An antibody that binds this site on a DUF736 domain-containing protein from Leptospira faces a mixed chemical problem. The target's strands present aromatic and aliphatic side chains among charged ones, while its loops are polar and rich in carboxylates. Covering such a surface strips water from groups that then need new partners.

Target sequence: MSKLGYMSAEKTDKNGKRFFDLEINLPFCVKMKFFVTENGQKHSPDGKHSSPDFYVYYATNRVGAIWKKISKNSQEFLSAEIVAPSFPDGKLKFALFLNKEDQDTYNVIVSTQRERGDEVTEEVPY

Starting antibody Fv: VH: QVQLVQSGAEVKKPGASVKVSCKASGYTFTRYATHWVRQAPGQGLEWVGWINPLKGSTRYAQKFRGRVTMTRDTSISTAYMELSRLRSDDTAVYYCARLDTQSGTGAFDYWGRGTLVTVSS VL: QAVLTQPPSVSGAPGQRVTISCTGSSSNILDKKTVHWYQQLPGTAPKLLIYGLKNRPSGVPDRFSGSKSGTSASLAITGLQAEDEADYYCQSTRFVTLASVFGGGTQLTVL

Predicted starting complex, target first:
């Protein structure tokens, strides 16, 4: 269960490009819809190791980034942030965990637990 | 006790199809992805694909796209893998395995005993 | 999908320590990924030996251990016993798609 949103399973558009739908349902806000794409350049010769694993788009505009993380319990999850001027540091920060009930979508979890493997606060260059 | 019971060995001719079953017991079938892994004689493990038993959605390894179909029947907790247009190099033991998504680690914690599929002319 | 490389074979005498490596075909394949290990005795299905890099399921002796350094994971077996003669596979599941990849396997011979 996630009261704050979800990310879909991987989808393919008509041109064969892979993407994910991301919905964020904050209290007092209209449902926000985004697209997520993998950063295919992260591990290319020109890529930075610290660069995002995924980018978040609103329409054609890049508005956020996502990084793969591993918890102390060896659980894989995603750490994400989106430009949000009304939030601390101008960012809405959240995590994505696999939905254990449906096995292929992800629950959006808004957390203040920064010590849980989120060690980089200036990784997004925008 | 978690168990995955697979259908018996099959002998097929090239060009035929085979459908292997995997009956789950001892756990809630729809809460764990079912994966299929094969092993040709004297060879290593090769991932074939998986099915989401709740939704019926699938993902296949590139090598098998267009020839493999995975289905399930939730009323009898059974997953199926059908491989078409069989070739001699499809001769292998086909395993079903449960992916442990509840711990978030992605290990195959329980395996069927395998189904030998032999493709010979 | 990426390829995981293991040595085709390793050997050791009873009581010795052996290690089996698992290396991604590119420098980033195991970056931020957990690795699992399976033991396959002849004629049997694989059995989960190590999950989440270093965790042992109930019934797996503590002489089996796993570790990871950068792009490489290792399975270590200490106090080698004849019953450890088997094939060993590393495996990782690609986060978000849940697709899986296995290493090529390592045949362990006890001398």
């Amino acid at each position: 269960m996630s009261k704050l949103g979800y990310m879909s399973a991987e989808k393919t558009d008509k041109n064969g490009k892979r993407f994910f739908d991301l919905e964020i349902n904050l209290p007092f806000c209209v449902k926000m819809k985004f697209f997520v794409t993998e950063n295919g350049q992260k591990h290319s010769p020109d890529g930075k190791h610290s660069s995002p694993d995924f980018y978040v788009y609103y329409a054609t505009n890049r508005v956020g980034a996502i990084w793969k993380k591993i918890s102390k319990n060896s659980q894989e999850f995603l750490s994400a942030e989106i430009v949000a001027p009304s939030f601390p540091d101008g960012k809405l920060k959240f995590a994505l965990f696999l939905n254990k009930e449906d096995q292929d979508t992800y629950n959006v979890i808004v957390s203040t637990q920064r010590e849980r493997g989120d060690e980089v606060t200036e990784e997004v260059p925008y | 006790q978690v168990q995955l019971v697979q259908s018996g060995a099959e002998v097929k001719k090239p060009g035929a199809s085979v459908k292997v079953s995997c009956k789950a017991s001892g756990y809630t079938f729809t809460r764990y992805a079912t994966h299929w892994v094969r092993q040709a004689p004297g060879q290593g493990l090769e991932w074939v694909g998986w099915i989401n038993p709740l939704k019926g959605s699938t993902r296949y390894a590139q090598k098998f796209r267009g020839r493999v179909t995975m289905t399930r029947d939730t009323s009898i907790s059974t997953a199926y893998m059908e491989l078409s247009r069989l070739r001699s190099d499809d001769t292998a033991v086909y395993y079903c395995a449960r992916l442990d998504t509840q711990s978030g680690t992605g290990a195959f914690d329980y395996w069927g005993r395998g189904t030998l599929v032999t493709v010979s002319s | 999908q990426a390829v995981l490389t293991q040595p085709p074979s390793v050997s050791g005498a009873p009581g010795q320590r052996v290690t089996i490596s698992c290396t991604g075909s590119s420098s980033n394949i195991l970056d931020k990924k957990t690795v699992h290990w399976y033991q396959q005795l002849p004629g049997t299905a694989p059995k989960l030996l190590i999950y989440g890099l270093k965790n042992r399921p109930s019934g797996v002796p503590d002489r089996f251990s796993g570790s990871k350094s950068g792009t490489s994971a290792s399975l270590a077996i200490t106090g080698l016993q004849a019953e450890d003669e088997a094939d060993y596979y590393c495996q990782s599941t690609r986060f978000v798609t849940l697709a899986s990849v296995f290493g090529g396997g390592t045949q362990l011979t006890v001398l």

All structures here are computed rather than measured, as is each verdict on whether a replacement strengthens binding, weakens it or leaves it alone. Residues are numbered sequentially along each chain, not by an antibody convention. Each trial is compared with the parent sequence, meaning the best design up to that point.

In the starting model, the heavy chain meets the target loop from Lys100 to Asp104. The light chain lies over the strands, with its Thr34 hydrogen-bonded to target Glu76 and its Phe95 and Val96 against target Tyr106.

Trial 1 combines heavy-chain R59H and T105N, and predicted binding is about the same. Heavy-chain Arg59 forms a salt bridge with target Glu10 but lies near the like charge of target Arg18, whereas histidine only grazes Glu10. An attraction and a repulsion may therefore vanish together. In CDR-H3, Asn105 merely brushes target Ser74 and Gln75, where threonine rested against Ser74. Neither replacement is kept.

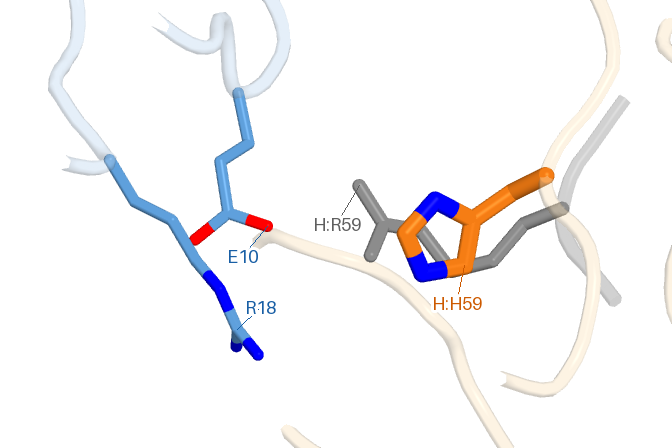
Heavy-chain R59H is shown with target Glu10 and Arg18, with the old side chain gray, the new one orange and target residues blue. Dashes in these pictures mark polar contacts in a single prediction; the description keeps to bonds found in a majority of the models.

Trial 2, light-chain F95L, leaves predicted binding essentially unchanged. In CDR-L3, leucine lies against the same target residues as phenylalanine (Glu76, Phe77, Leu78 and Tyr106), and its backbone gains a hydrogen bond to Tyr106. This patch apparently does not require an aromatic ring, but the parent sequence stays as it is.

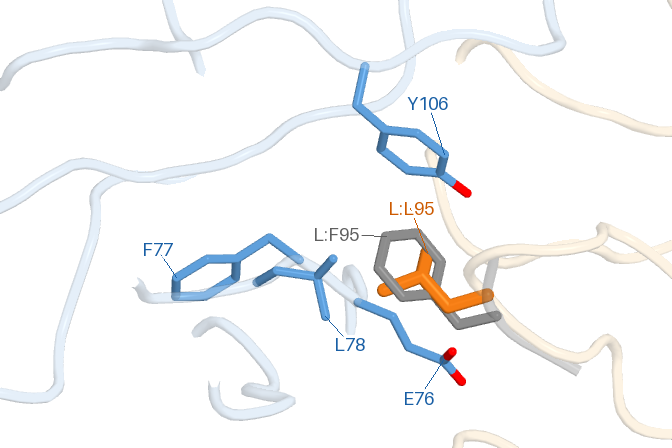
Light-chain F95L is shown with target Glu76, Phe77, Leu78 and Tyr106.

With heavy-chain S103T and light-chain K32G in trial 3, predicted binding holds steady. Serine and threonine at heavy-chain position 103 both sit at the fringe of target Gln75. Glycine in CDR-L1 gives up the packing of light-chain Lys32 against target Lys68, a contact between like-charged residues that may be worth little. The pair is not carried forward.

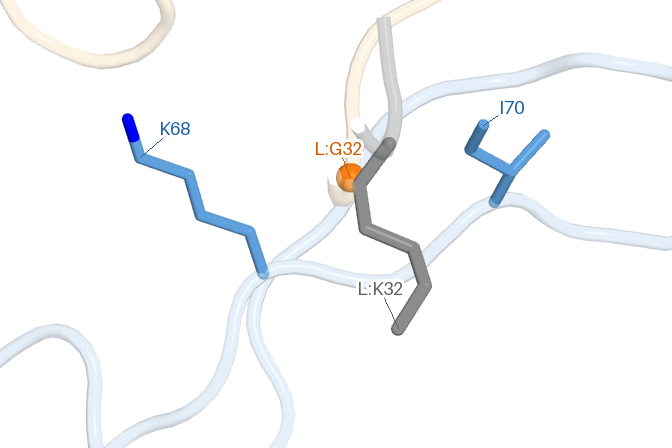
Light-chain K32G is shown with target Lys68 and Ile70.

Trial 4 introduces heavy-chain A33K and light-chain N55L, and predicted binding is much stronger. In CDR-H1, Ala33 scarcely reaches target Gln103, but lysine donates a hydrogen bond to that residue's backbone and forms a salt bridge with target Asp104. Heavy-chain Lys55 meanwhile loses its salt bridges to target Asp102 and Asp104. Light-chain position 55 only skims target Ser74 before and after. A well-placed amine against the acidic loop is the likelier explanation, although neither replacement is tested alone. Both enter the parent sequence.

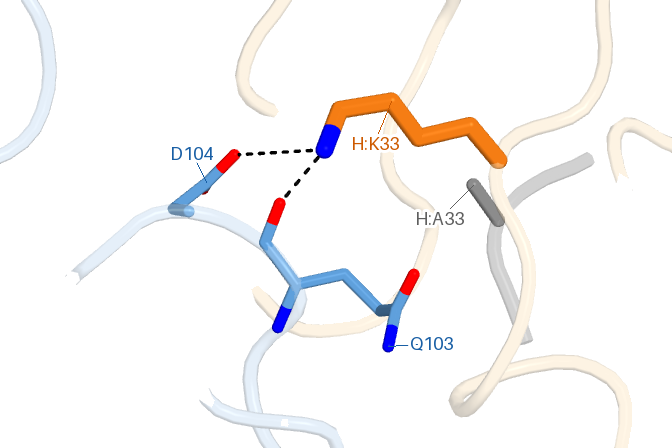
Heavy-chain A33K is shown with target Gln103 and Asp104.

Trial 5 applies light-chain F95L to this parent sequence, and predicted binding becomes stronger. Here phenylalanine contacts target Glu76, Phe77 and Leu78. Leucine keeps these, also packs against target Tyr106, and accepts a backbone hydrogen bond from target Lys68. Further packing appears elsewhere, including heavy-chain Arg31 against target Glu101. The contrast with trial 2 suggests that the value of the smaller side chain depends on how the rest of the antibody sits. Leu95 is retained.

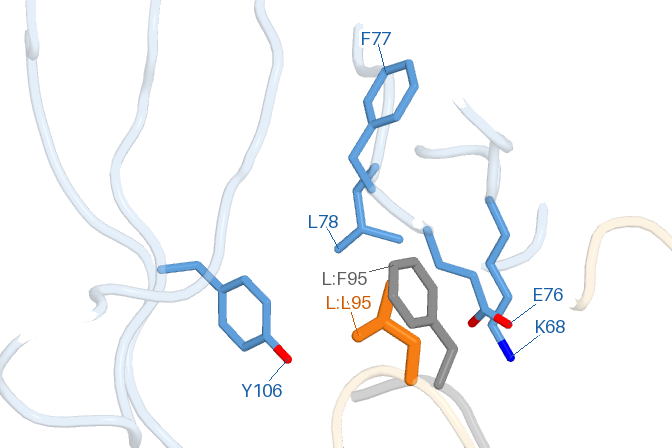
Light-chain F95L is shown with target Lys68, Glu76, Phe77, Leu78 and Tyr106.

Light-chain S26T and L98W, in trial 6, make no clear difference to predicted binding. Position 26 loses a marginal contact with target His43. In CDR-L3, tryptophan turns a glancing contact with the target's own Leu98 into packing and hydrogen-bonds to target Tyr106. The contacts do not explain why these additions bring no benefit, and both replacements are dropped.

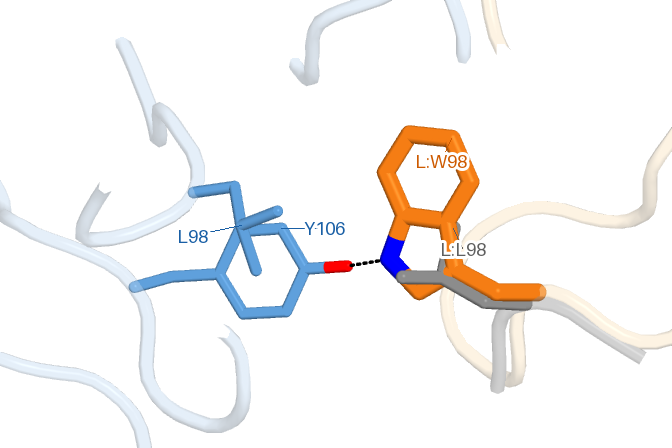
Light-chain L98W is shown with target Leu98 and Tyr106.

In trial 7, heavy-chain G106L gives stronger predicted binding. Neither residue at this CDR-H3 position touches the target consistently, so direct contact does not account for the result. Elsewhere, the backbones of heavy-chain Thr30, Arg31 and Tyr32 gain hydrogen bonds to target Gln103. Leucine allows fewer backbone conformations than glycine and may steady CDR-H3 in a way that helps seat neighboring CDR-H1. It joins the parent sequence.

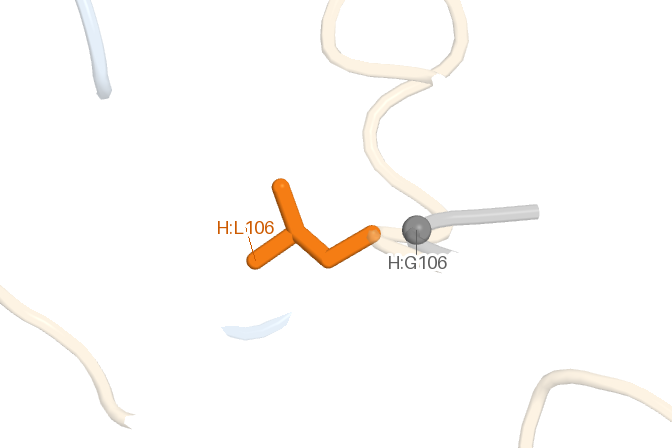
Heavy-chain G106L is shown, with no target residue close enough to be drawn.

Trial 8 makes the light-chain replacement K32W, with little effect on predicted binding. Tryptophan finds no lasting target contact, while light-chain Lys33 takes over the packing against target Lys68. As in trial 3, the lysine at position 32 appears dispensable. The parent sequence is unchanged.

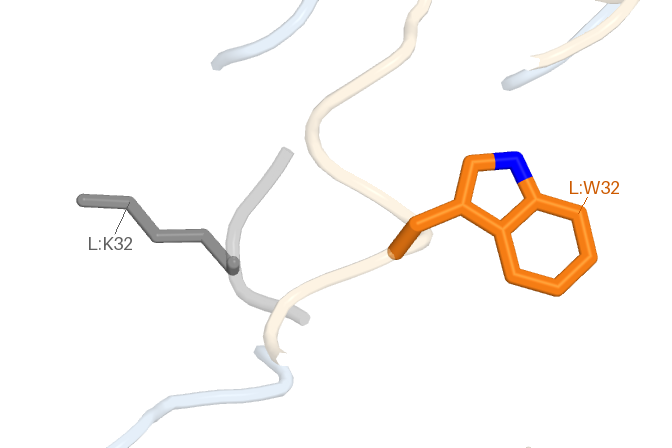
Light-chain K32W is shown with the old binder laid onto the new pose and no target residue close enough to be drawn.

After heavy-chain R59K in trial 9, predicted binding is comparable to that of the parent sequence. Lysine preserves the salt bridge from CDR-H2 to target Glu10, though it sits near target Arg18. Either cation seems adequate here, and arginine remains.

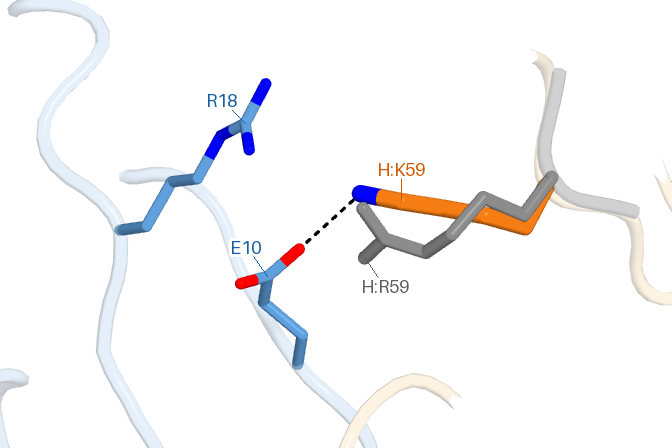
Heavy-chain R59K is shown with target Glu10 and Arg18.

Trial 10 pairs heavy-chain N52L with light-chain R94S, and predicted binding is neither clearly stronger nor weaker. Heavy-chain Asn52 hydrogen-bonds to target Asp104 and the backbone of target Asp102, whereas leucine rests against target Gln103 and Asp104. The salt bridge to Asp104 passes from heavy-chain Lys33 to Lys55. Light-chain Ser94 lacks both arginine's salt bridge to target Glu38 and its unfavorable proximity to target Lys68. Gains and losses may cancel, and neither replacement is adopted.

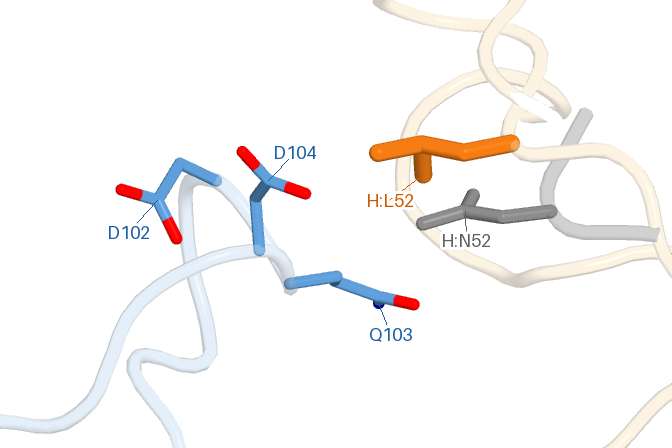
Heavy-chain N52L is shown with target Asp102, Gln103 and Asp104.

Trial 11 brings together heavy-chain Y32L and K33R, and predicted binding is much weaker. Arginine still pairs with target Asp104 and bonds to the backbone of target Gln103. However, the backbones at both replaced positions lose their hydrogen bonds to Gln103. Heavy-chain Thr101 also stops packing against Gln103, as does light-chain Leu98 against target Leu98. Preserving charge thus seems insufficient when the shape of CDR-H1 changes, though either the missing ring or the bulkier cation could be responsible. The parent sequence keeps Tyr32 and Lys33.

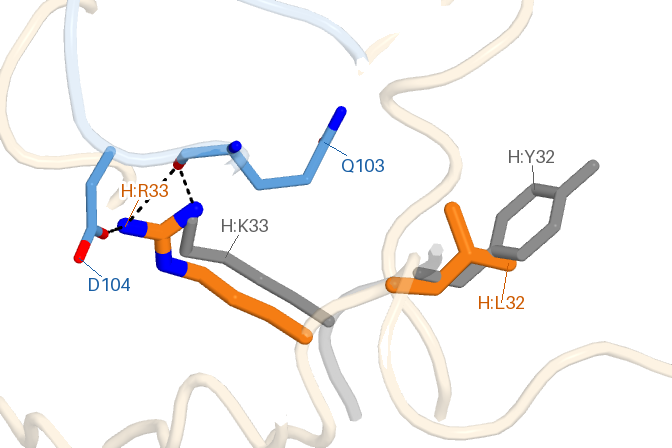
Heavy-chain K33R and Y32L are shown with target Gln103 and Asp104.

Light-chain T34N and R94E, in trial 12, make predicted binding stronger. Asn34 retains threonine's hydrogen bonds to target Glu76. It exchanges packing against target Ile70 and Ser74 for packing against Glu76 and a hydrogen bond to the Ser74 backbone. Glu94 gives up the salt bridge to target Glu38 but forms one with target Lys68, turning a like-charge approach into an attraction. CDR-H3 also gains contacts with target Ser74 and Glu76. Both replacements plausibly improve polar complementarity, but their contributions cannot be separated. They are carried forward together.

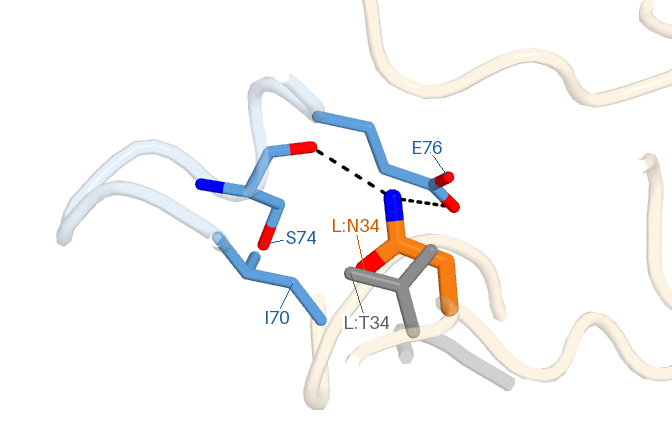
Light-chain T34N is shown with target Ile70, Ser74 and Glu76.

Trial 13, light-chain K32E, yields about the same predicted binding. Glutamate stays against target Lys68, adds contact with target Lys69 and hydrogen-bonds to the backbone of target Ile70, yet forms no salt bridge. The backbones of light-chain Leu95 and Val96 lose their hydrogen bonds to target Tyr106, which may offset any gain. Lysine stays.

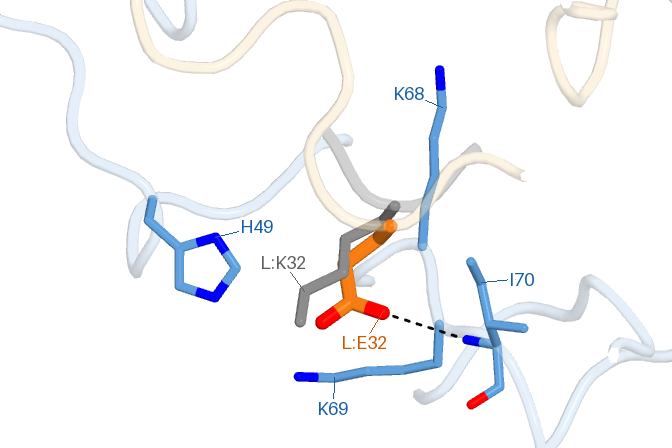
Light-chain K32E is shown with target His49, Lys68, Lys69 and Ile70.

With heavy-chain T30S in trial 14, predicted binding hardly moves. Both residues bond to target Gln103 through their backbone, so threonine's methyl group probably matters little. The replacement is not kept.

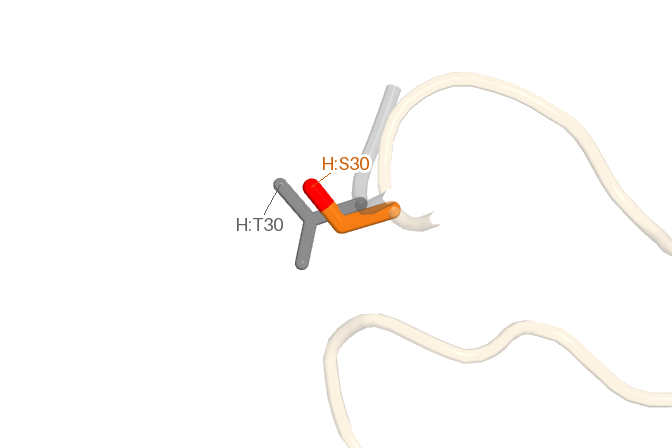
Heavy-chain T30S is shown, with no target residue close enough to be drawn.

The best design overall is that of trial 12, whose predicted binding is much stronger than that of the starting antibody and whose interface is modelled with confidence. It carries heavy-chain A33K and G106L with light-chain T34N, N55L, R94E and F95L.

Its sequence is: VH: QVQLVQSGAEVKKPGASVKVSCKASGYTFTRYKTHWVRQAPGQGLEWVGWINPLKGSTRYAQKFRGRVTMTRDTSISTAYMELSRLRSDDTAVYYCARLDTQSGTLAFDYWGRGTLVTVSS VL: QAVLTQPPSVSGAPGQRVTISCTGSSSNILDKKNVHWYQQLPGTAPKLLIYGLKLRPSGVPDRFSGSKSGTSASLAITGLQAEDEADYYCQSTELVTLASVFGGGTQLTVL

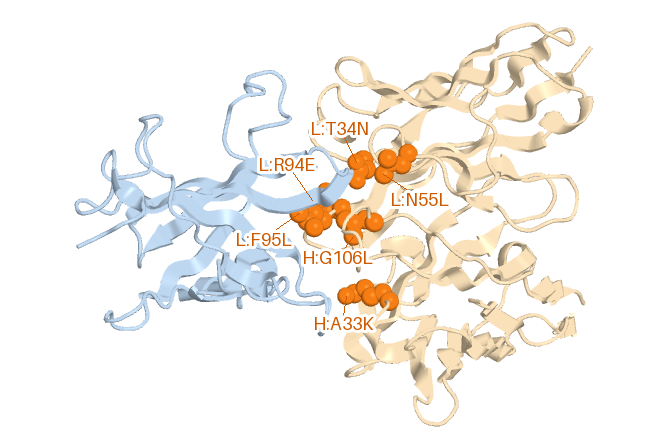
The whole final complex is shown with the target pale blue, the binder pale orange and the side chains that differ from the start as orange spheres.

At the target's acidic loop, the predictions favor a CDR-H1 whose backbone from positions 30 to 33 bonds to target Gln103, with heavy-chain Tyr32 retained and Lys33 reaching target Asp104. Heavy-chain Asn52 and Ser57 supply further polar partners for that carboxylate. Leucine is preferred to glycine at heavy-chain position 106, and in the final model it lies against target Glu76.

Along the strands, the favored combination has an amide at light-chain position 34 for target Ser74 and Glu76, and a carboxylate at light-chain position 94 for target Lys68. Modest aliphatic side chains cover the nonpolar patch, with light-chain Leu95 against target Phe77, Leu78 and Tyr106, and light-chain Val96 against target Phe20 and Phe54.

The replacements tried at heavy-chain positions 30 and 59 and light-chain position 32 offer no predicted gain, and added bulk or extra contacts do not reliably help. What the predictions most disfavor is changing heavy-chain Tyr32 and Lys33 together in a way that loosens the backbone's hold on target Gln103, even when the positive charge is preserved.